# Fitting a nanobody to a PPOX class F420-dependent oxidoreductase

The nanobody covers a helix rich in hydrophobic side chains, together with neighboring strands and loops, on a PPOX class F420-dependent oxidoreductase from Chloroflexota. Lysine and arginine residues add positive charge to this surface. All structures and binding effects described here are computed, not measured.

Target sequence: MANTSAFAALEAHQYINLATFRKTGAAVPTPVWFALEGDCLYILTIHDSGKVKRIRNNPQVTMVPSDSRGSELAGTPTLSGNATIVPFDKQGPGHRALRAKYGWMYSAFGLIWQVRRLTPVIIEVRP

Starting nanobody: QVQLVESGGGMVQPGGSLRLSCAASGFTISKHVMSWVRRAPGKGPEWVSVILESGSLTSYADSVEGRFTISRDNAKNTLYLQMNSLKPEDTALYYCARLDLRDYGIRFIYWGQGTQVTVSS

Backbone model:
């Protein structure tokens, strides 16, 4: 079924550059996995990352399709959204969407989180 | 260029043991998250075990915990999987993998051609 989300143009891509903003307005782009569910875009990260701190200060973000190294794909639009930080929830839409999109490769994070004792959170991006 | 070459597979009876080896070249294994992955006939890939860059920190899939041991020899740039108490459900093609992570996405996975393990009476 076709995705009617405002973020539908991103769906076919494996990575986006998620730009978060310093207090000065300077953009800090980072390449991330993402998945769409409903009207929202979901990103997995850790609770104390720089992008989480920046989002808590300024929830405006931009997103551009990229390769795994962060090189932006020519001819693709920049999309904007409003990000919030939500707790990781195995029953939540973010976990479900990311697992559905990345499959067994997403499961690697469970093993890595155990050994690194990392605390995951979800970035939820709305139009 | 990154290269991983698995060896040590074979045919073994249930309850037996095998030791898999993975010779790495083009990079230093101690600086990367390394893993064993298996693909059973007609099934998708399954993460078997992981070992962190910083030494002996390891994790295992529930189906193999207590029976399999991941280790590495940094001087030989080689990853190992000791497999004990083998069961028919362990039959699979086993791959050595290097995981390159960025911002909690897997940026890239390097793996070799795999080594076949067959557990059958």
């Amino acid at each position: 079924m076709a995705n009617t989300s405002a973020f539908a143009a991103l769906e076919a891509h494996q990575y986006i550059n998620l730009a978060t903003f310093r207090k000065t307005g300077a953009a800090v782009p980072t390449p991330v996995w993402f998945a769409l569910e409903g009207d929202c875009l979901y990103i997995l990260t850790i609770h104390d990352s720089g992008k989480v701190k920046r989002i808590r200060n300024n929830p405006q973000v931009t997103m551009v399709p990229s390769d795994s190294r962060g090189s932006e794909l020519a001819g693709t639009p920049t999309l904007s959204g409003n990000a919030t930080i939500v707790p990781f929830d195995k029953q939540g839409p973010g976990h479900r969407a990311l697992r559905a999109k990345y499959g067994w490769m997403y499961s690697a994070f469970g093993l890595i989180w155990q050994v690194r004792r990392l605390t995951p959170v979800i970035i939820e991006v709305r139009p | 260029q990154v290269q991983l070459v698995e060896s040590g597979g074979g045919m073994v009876q249930p309850g037996g043991s095998l030791r898999l080896s993975c010779a790495a070249s083009g990079f230093t294994i101690s600086k990367h998250v390394m893993s064993w992955v298996r693909r059973a006939p007609g099934k998708g890939p399954e993460w078997v075990s992981v070992i962190l860059e910083s030494g002996s920190l390891t994790s295992y899939a529930d189906s193999v915990e207590g029976r399999f041991t991941i280790s590495r020899d940094n001087a030989k740039n080689t990853l190992y999987l000791q497999m004990n108490s083998l069961k028919p459900e362990d039959t699979a093609l086993y791959y050595c993998a290097r995981l390159d992570l960025r911002d909690y996405g897997i940026r890239f996975i390097y793996w070799g051609q795999g080594t076949q393990v067959t557990v059958s009476s």

Residues are numbered sequentially along each chain, without an antibody numbering scheme. Initially, the binder's framework gathers around target Trp104, CDR2 lies farther along the same helix, and CDR3 reaches across to the strands.

## Trial 1: Y104L

Y104L in CDR3 is expected to reduce affinity relative to the starting design. Binder Tyr104 rests against target Thr45, Ile46, Phe109 and Leu118, whereas the leucine variant cannot be placed reliably. A smaller aliphatic side chain may fill this largely hydrophobic patch less well.

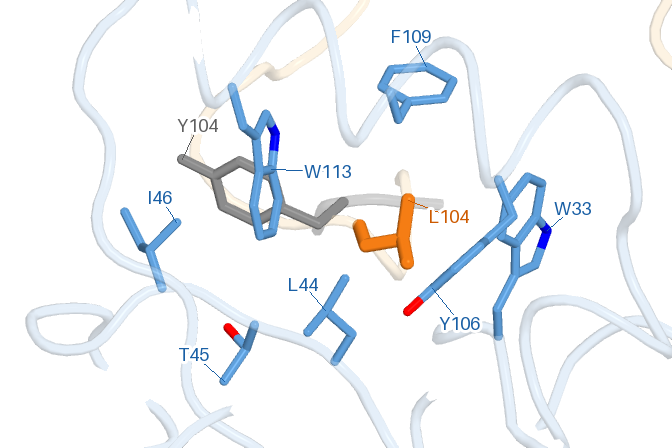
Y104L, with the old side chain gray, the new one orange, and target residues including Ile46 and Phe109 blue. Throughout, dashed lines are the polar contacts of just the one model drawn; the discussion ignores those that don't recur across predictions.

## Trial 2: L101R/Y104K

The CDR3 pair L101R/Y104K is predicted to destabilize the complex. Binder Leu101 originally touches target Ile112, so both substitutions put charge where nonpolar contacts were. Burying charge is a plausible cost, although no dependable pose emerges to show it.

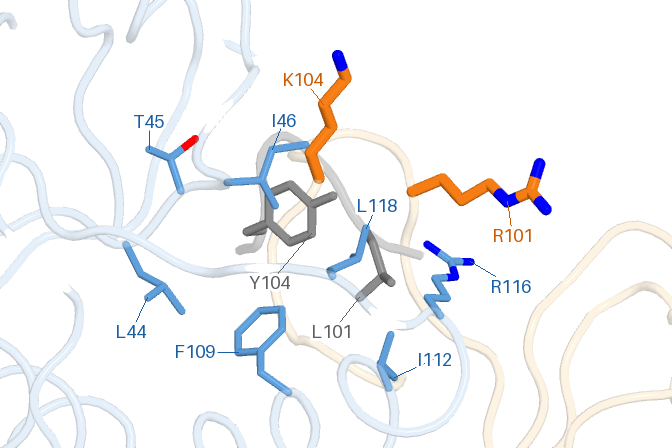
L101R/Y104K overlaid on the earlier pose, near target Ile46, Phe109 and Ile112.

## Trial 3: E53P/I106M

E53P/I106M is expected to lower affinity, and leaves the binding geometry uncertain. Proline in CDR2 cannot keep Glu53's salt bridge to target Arg116. In CDR3, flexible methionine replaces a branched isoleucine lying against target Trp33 and Met105. Either change could be responsible.

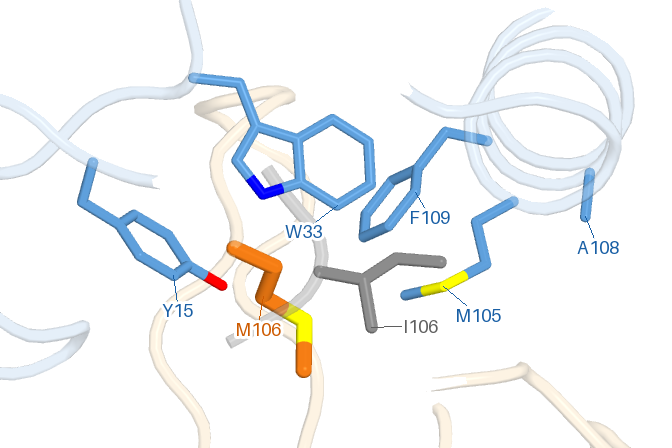
I106M among target Tyr15, Trp33 and Met105.

## Trial 4: L52S

L52S in CDR2 is predicted to stabilize the complex. Leucine contacts target Val115 and Arg116, while serine only grazes Val115. However, binder Val50 and Leu57 now reach Val115, and Leu57 also meets target Arg117. The smaller residue may let its neighbors settle onto the helix, outweighing binder Ile106's lost contacts with target Tyr15 and Trp33. L52S is carried forward.

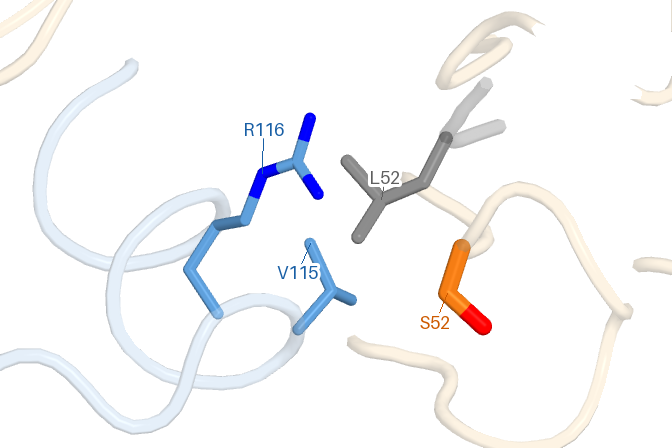
L52S beside target Val115 and Arg116.

## Trial 5: S59I/D103V

With S59I/D103V, affinity is expected to fall sharply. In the best design so far, CDR2 Ser59 hydrogen-bonds to the backbone of target Leu111, and CDR3 Asp103 forms a salt bridge with target Lys51. Neither hydrophobic replacement can make these side-chain interactions, and the variant has no convincing pose.

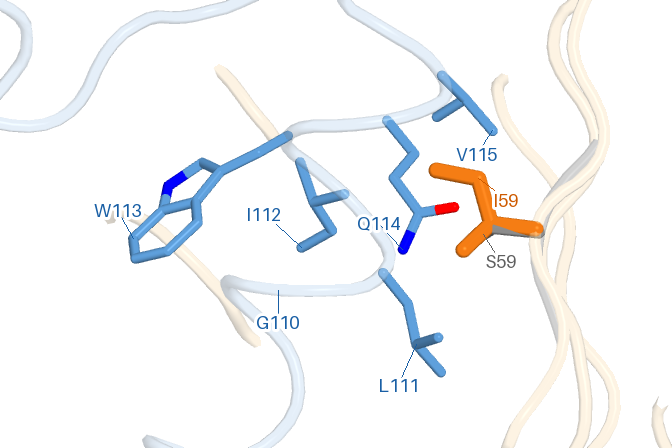
S59I superimposed on the earlier pose, near target Leu111 and Gln114.

## Trial 6: L57T

L57T in CDR2 leaves predicted affinity about the same. Threonine keeps leucine's contacts with target Val115 and Arg117 and adds a hydrogen bond to the Val115 backbone. That bond may merely compensate for a smaller nonpolar surface. The substitution is not kept.

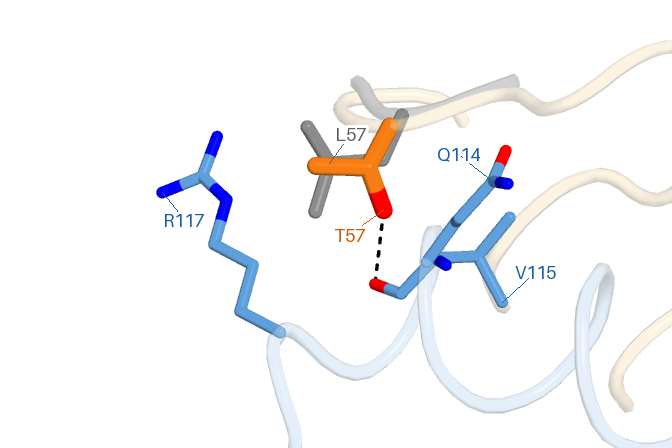
L57T beside target Gln114, Val115 and Arg117.

## Trial 7: V50I/S59D

Together in CDR2, V50I/S59D is predicted to destabilize the complex severely. Binder Val50 sits against target Leu111 and Val115, with Ser59 also on Leu111. Isoleucine may crowd the helix, and aspartate lacks serine's hydrogen-bond donor, but without a reliable pose both explanations remain tentative.

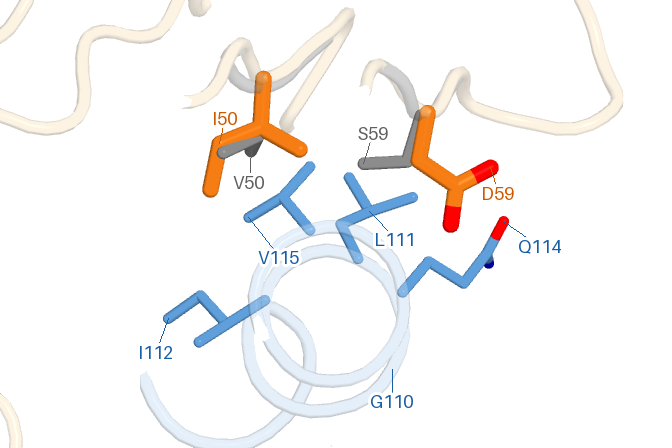
V50I/S59D overlaid on the earlier pose, along target Leu111, Gln114 and Val115.

## Trial 8: L57Y/R107A

L57Y/R107A is expected to enhance affinity greatly. In CDR2, Tyr57 lies against target Gln114 and Val115, where leucine met Val115 and Arg117. In CDR3, Arg107 has no steady partner by this stage, whereas alanine nestles against target Trp33 and Phe109, which plausibly suit a small nonpolar group.

Binder Val33 also gains target Val115 and Arg116, and the backbone of binder Pro45 hydrogen-bonds to target Trp104. Binder Trp47 and Ser59 give up their bonds to the target backbone. Neither substitution can be credited alone, and both join L52S in the best design so far.

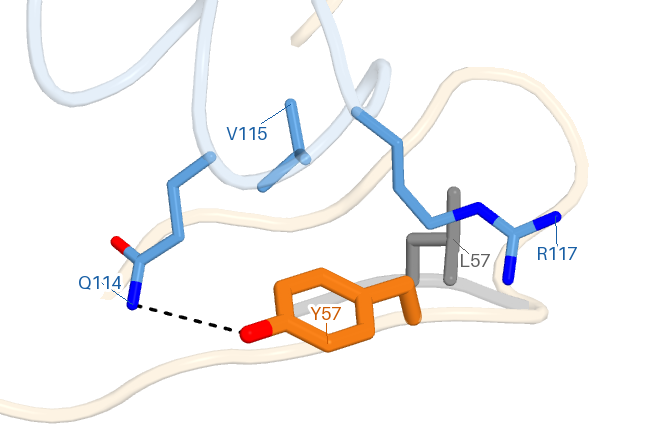
L57Y near target Gln114, Val115 and Arg117.

## Trial 9: Y57R/Y104M

For Y57R/Y104M, the prediction is a less stable complex. Binder Arg57 hydrogen-bonds to the backbone of target Gln114 and Val115 but brings positive charge close to Arg117. Binder Met104 touches a wider patch than tyrosine, including target Leu44 and Trp113, while binder Val33 leaves the helix. Repulsion or lost packing may outweigh the added contacts.

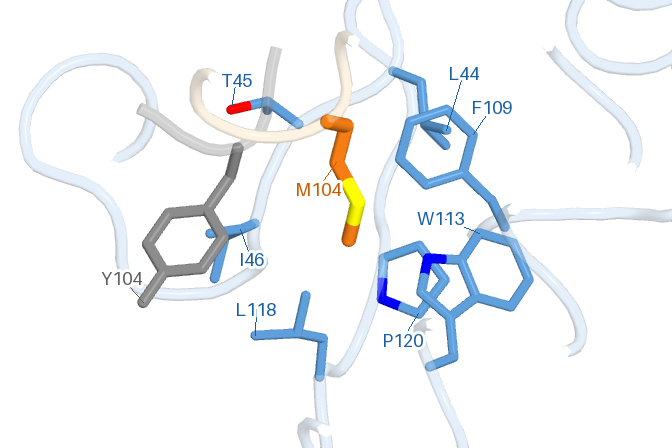
Y104M among target Leu44, Ile46, Trp113 and Leu118.

## Trial 10: G105M

G105M in CDR3 is expected to reduce affinity. The backbone hydrogen bond to target Trp33 survives, and methionine adds contacts with target Val32, Thr45 and Lys51. Yet binder Asp103 loses its backbone bond to Lys51, and binder Ile106 leaves target Ser68, suggesting that a bulky side chain here disturbs the loop.

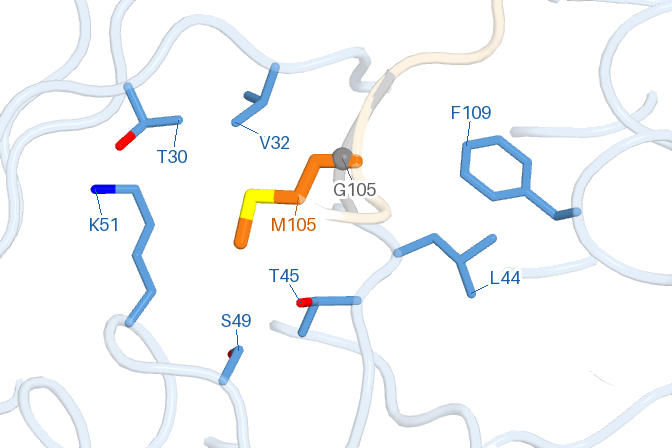
G105M near target Val32, Thr45 and Lys51.

## Trial 11: Y57T/F108G

The combination Y57T/F108G is predicted to destabilize the complex. Binder Thr57 bonds to the backbone of target Val115 but gives up Gln114. Glycine in CDR3 removes Phe108's contact with target Ser68 and may loosen the loop. Binder Val33 again loses its helix contacts.

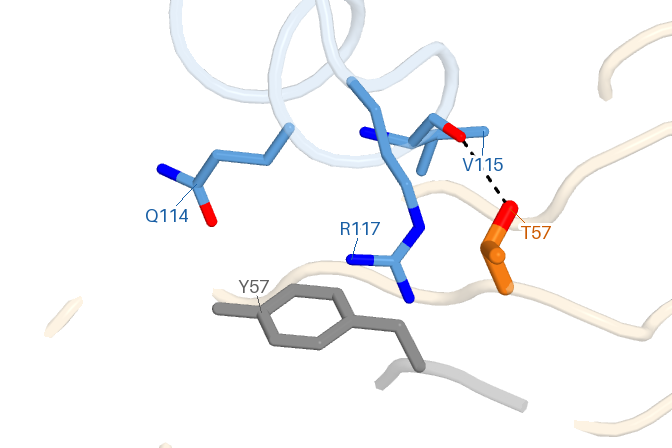
Y57T beside target Gln114 and Val115.

## Trial 12: V33L

V33L in CDR1 is expected to reduce affinity substantially. Leucine keeps target Arg116 but trades Val115 for Ile112. Binder Ser59 loses its hydrogen bond to target Gln114, and binder Leu99 loses target Leu111. The longer side chain may wedge its neighbors away from the helix.

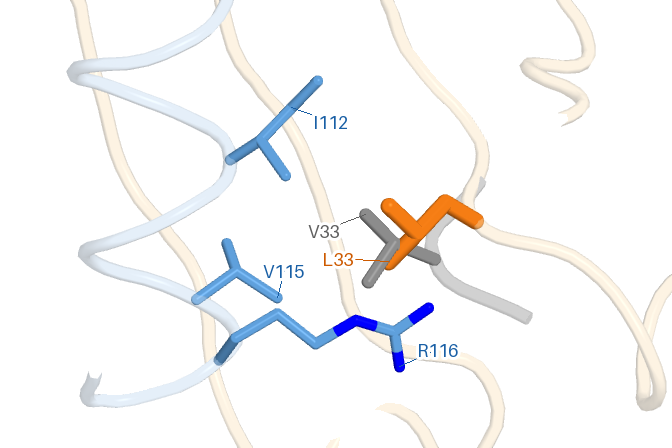
V33L near target Ile112, Val115 and Arg116.

## Trial 13: Y57T/I109L

Y57T/I109L has little effect on the complex's predicted stability and is not retained. Binder Thr57 still touches target Val115, while CDR3 Leu109 keeps target Met105 and exchanges Ala108 for Trp104. This tolerance hints that F108G causes the loss in trial 11, although I109L could be compensating here.

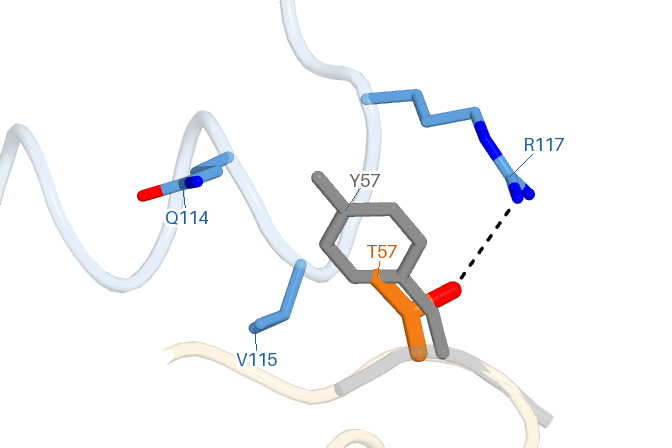
Y57T with target Gln114, Val115 and Arg117.

## Trial 14: Y104L/F108G

Y104L/F108G is predicted to destabilize the complex markedly. CDR3 loses the aromatic ring that meets target Ile46 and Leu118 and the one that meets Ser68, and no trustworthy pose remains. The result agrees with trials 1 and 11.

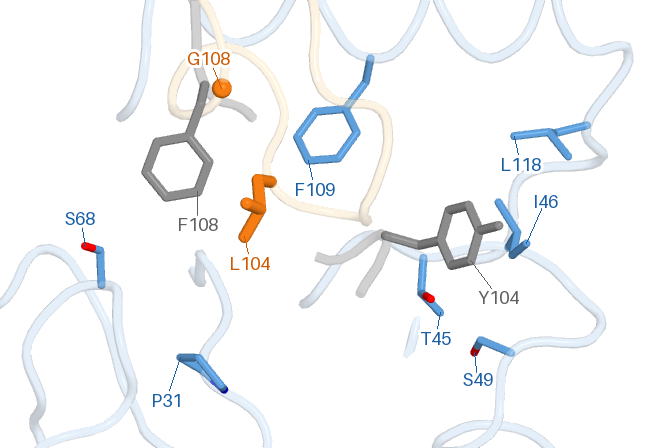
Y104L/F108G laid over the earlier pose, near target Ile46, Ser68 and Leu118.

## Trial 15: Y104N

Y104N brings a large expected reduction in affinity. Asparagine abandons target Ile46 and Leu118 for Pro31, hydrogen-bonding to its backbone. Binder Gly105 and Ala107 both lose target Trp33, so tyrosine probably helps position the surrounding loop as well as covering hydrophobic surface.

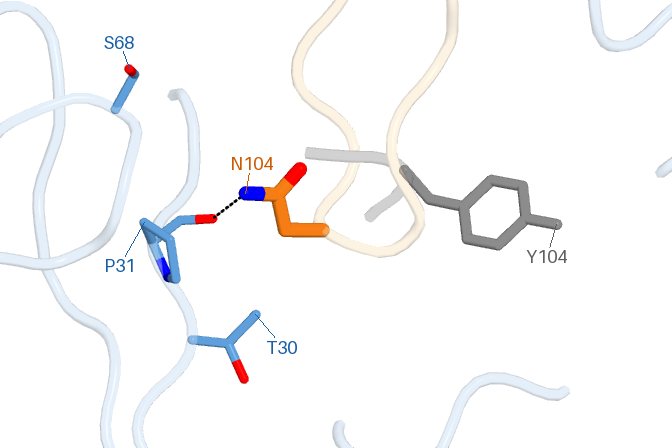
Y104N, with the old binder laid onto the new pose, near target Thr30, Pro31 and Ser68.

## Trial 16: Y57V/I106L

Y57V/I106L is predicted to destabilize the complex strongly. Binder Val57 trades target Gln114 for Leu111, and binder Leu106 lacks isoleucine's contacts with target Val32 and Trp33. The whole pose shifts, separating binder Val33 and Val37 from the helix. Branching at position 106 may matter, but its effect is not isolated.

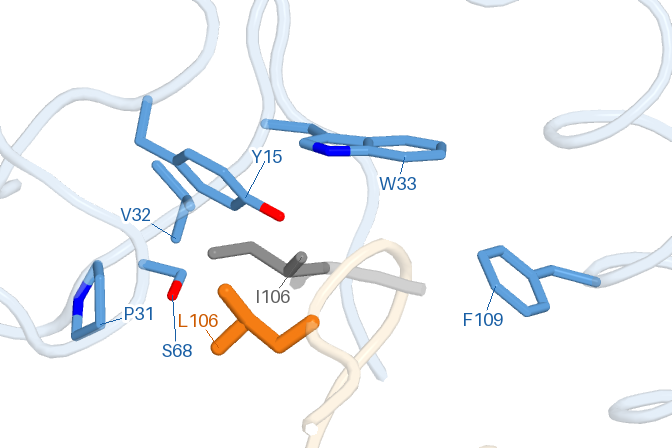
I106L among target Tyr15, Pro31, Val32 and Trp33.

## Trial 17: F108R

F108R is expected to reduce affinity sharply. Phenylalanine rests on target Ser68, whereas arginine finds no lasting partner. Binder Trp47 also loses target Ser107 and Leu111, and binder Val33 loses target Val115. Although some hydrogen bonds to the target backbone return, the ring appears to support a better overall fit.

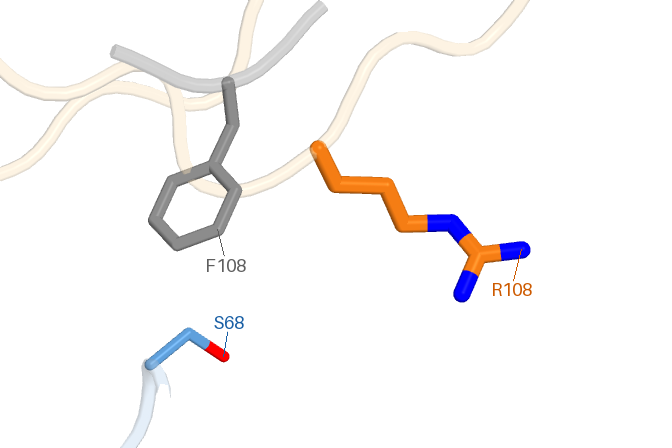
F108R beside target Ser68.

## What this target wants from a binder

The best design overall is L52S/L57Y/R107A, from trial 8. It is expected to bind far more strongly than the starting nanobody, with moderate confidence in the modelled interface.

Final sequence: QVQLVESGGGMVQPGGSLRLSCAASGFTISKHVMSWVRRAPGKGPEWVSVISESGSYTSYADSVEGRFTISRDNAKNTLYLQMNSLKPEDTALYYCARLDLRDYGIAFIYWGQGTQVTVSS

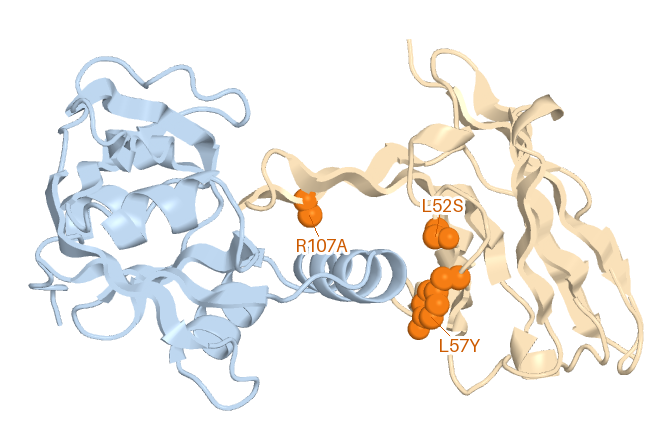
The final complex, with the target pale blue, the binder pale orange and the L52S/L57Y/R107A side chains as orange spheres.

Along the helix, the predictions favor close packing without crowding. Binder Val37, Pro45, Trp47 and Trp111 surround target Trp104, although no trial varies them. Near target Val115, the binder does better with valine at 33 and serine at 52 than with leucine at either. Position 57 is more permissive, accommodating tyrosine or, in some combinations, threonine.

In CDR3, the predictions favor aromatic Tyr104 and Phe108 and the compact Gly105. Branched Ile106 and small Ala107 fit against target Trp33, though their support comes only from paired substitutions. The same caution applies to binder Glu53, Asp103 and Ser59, the polar partners of target Arg116, Lys51 and Gln114, respectively.

The predictions argue against adding bulk at binder positions 33 and 105, replacing the rings at 104 and 108, or putting charge against hydrophobic patches. A residue's new contacts should always be weighed against those its neighbors lose.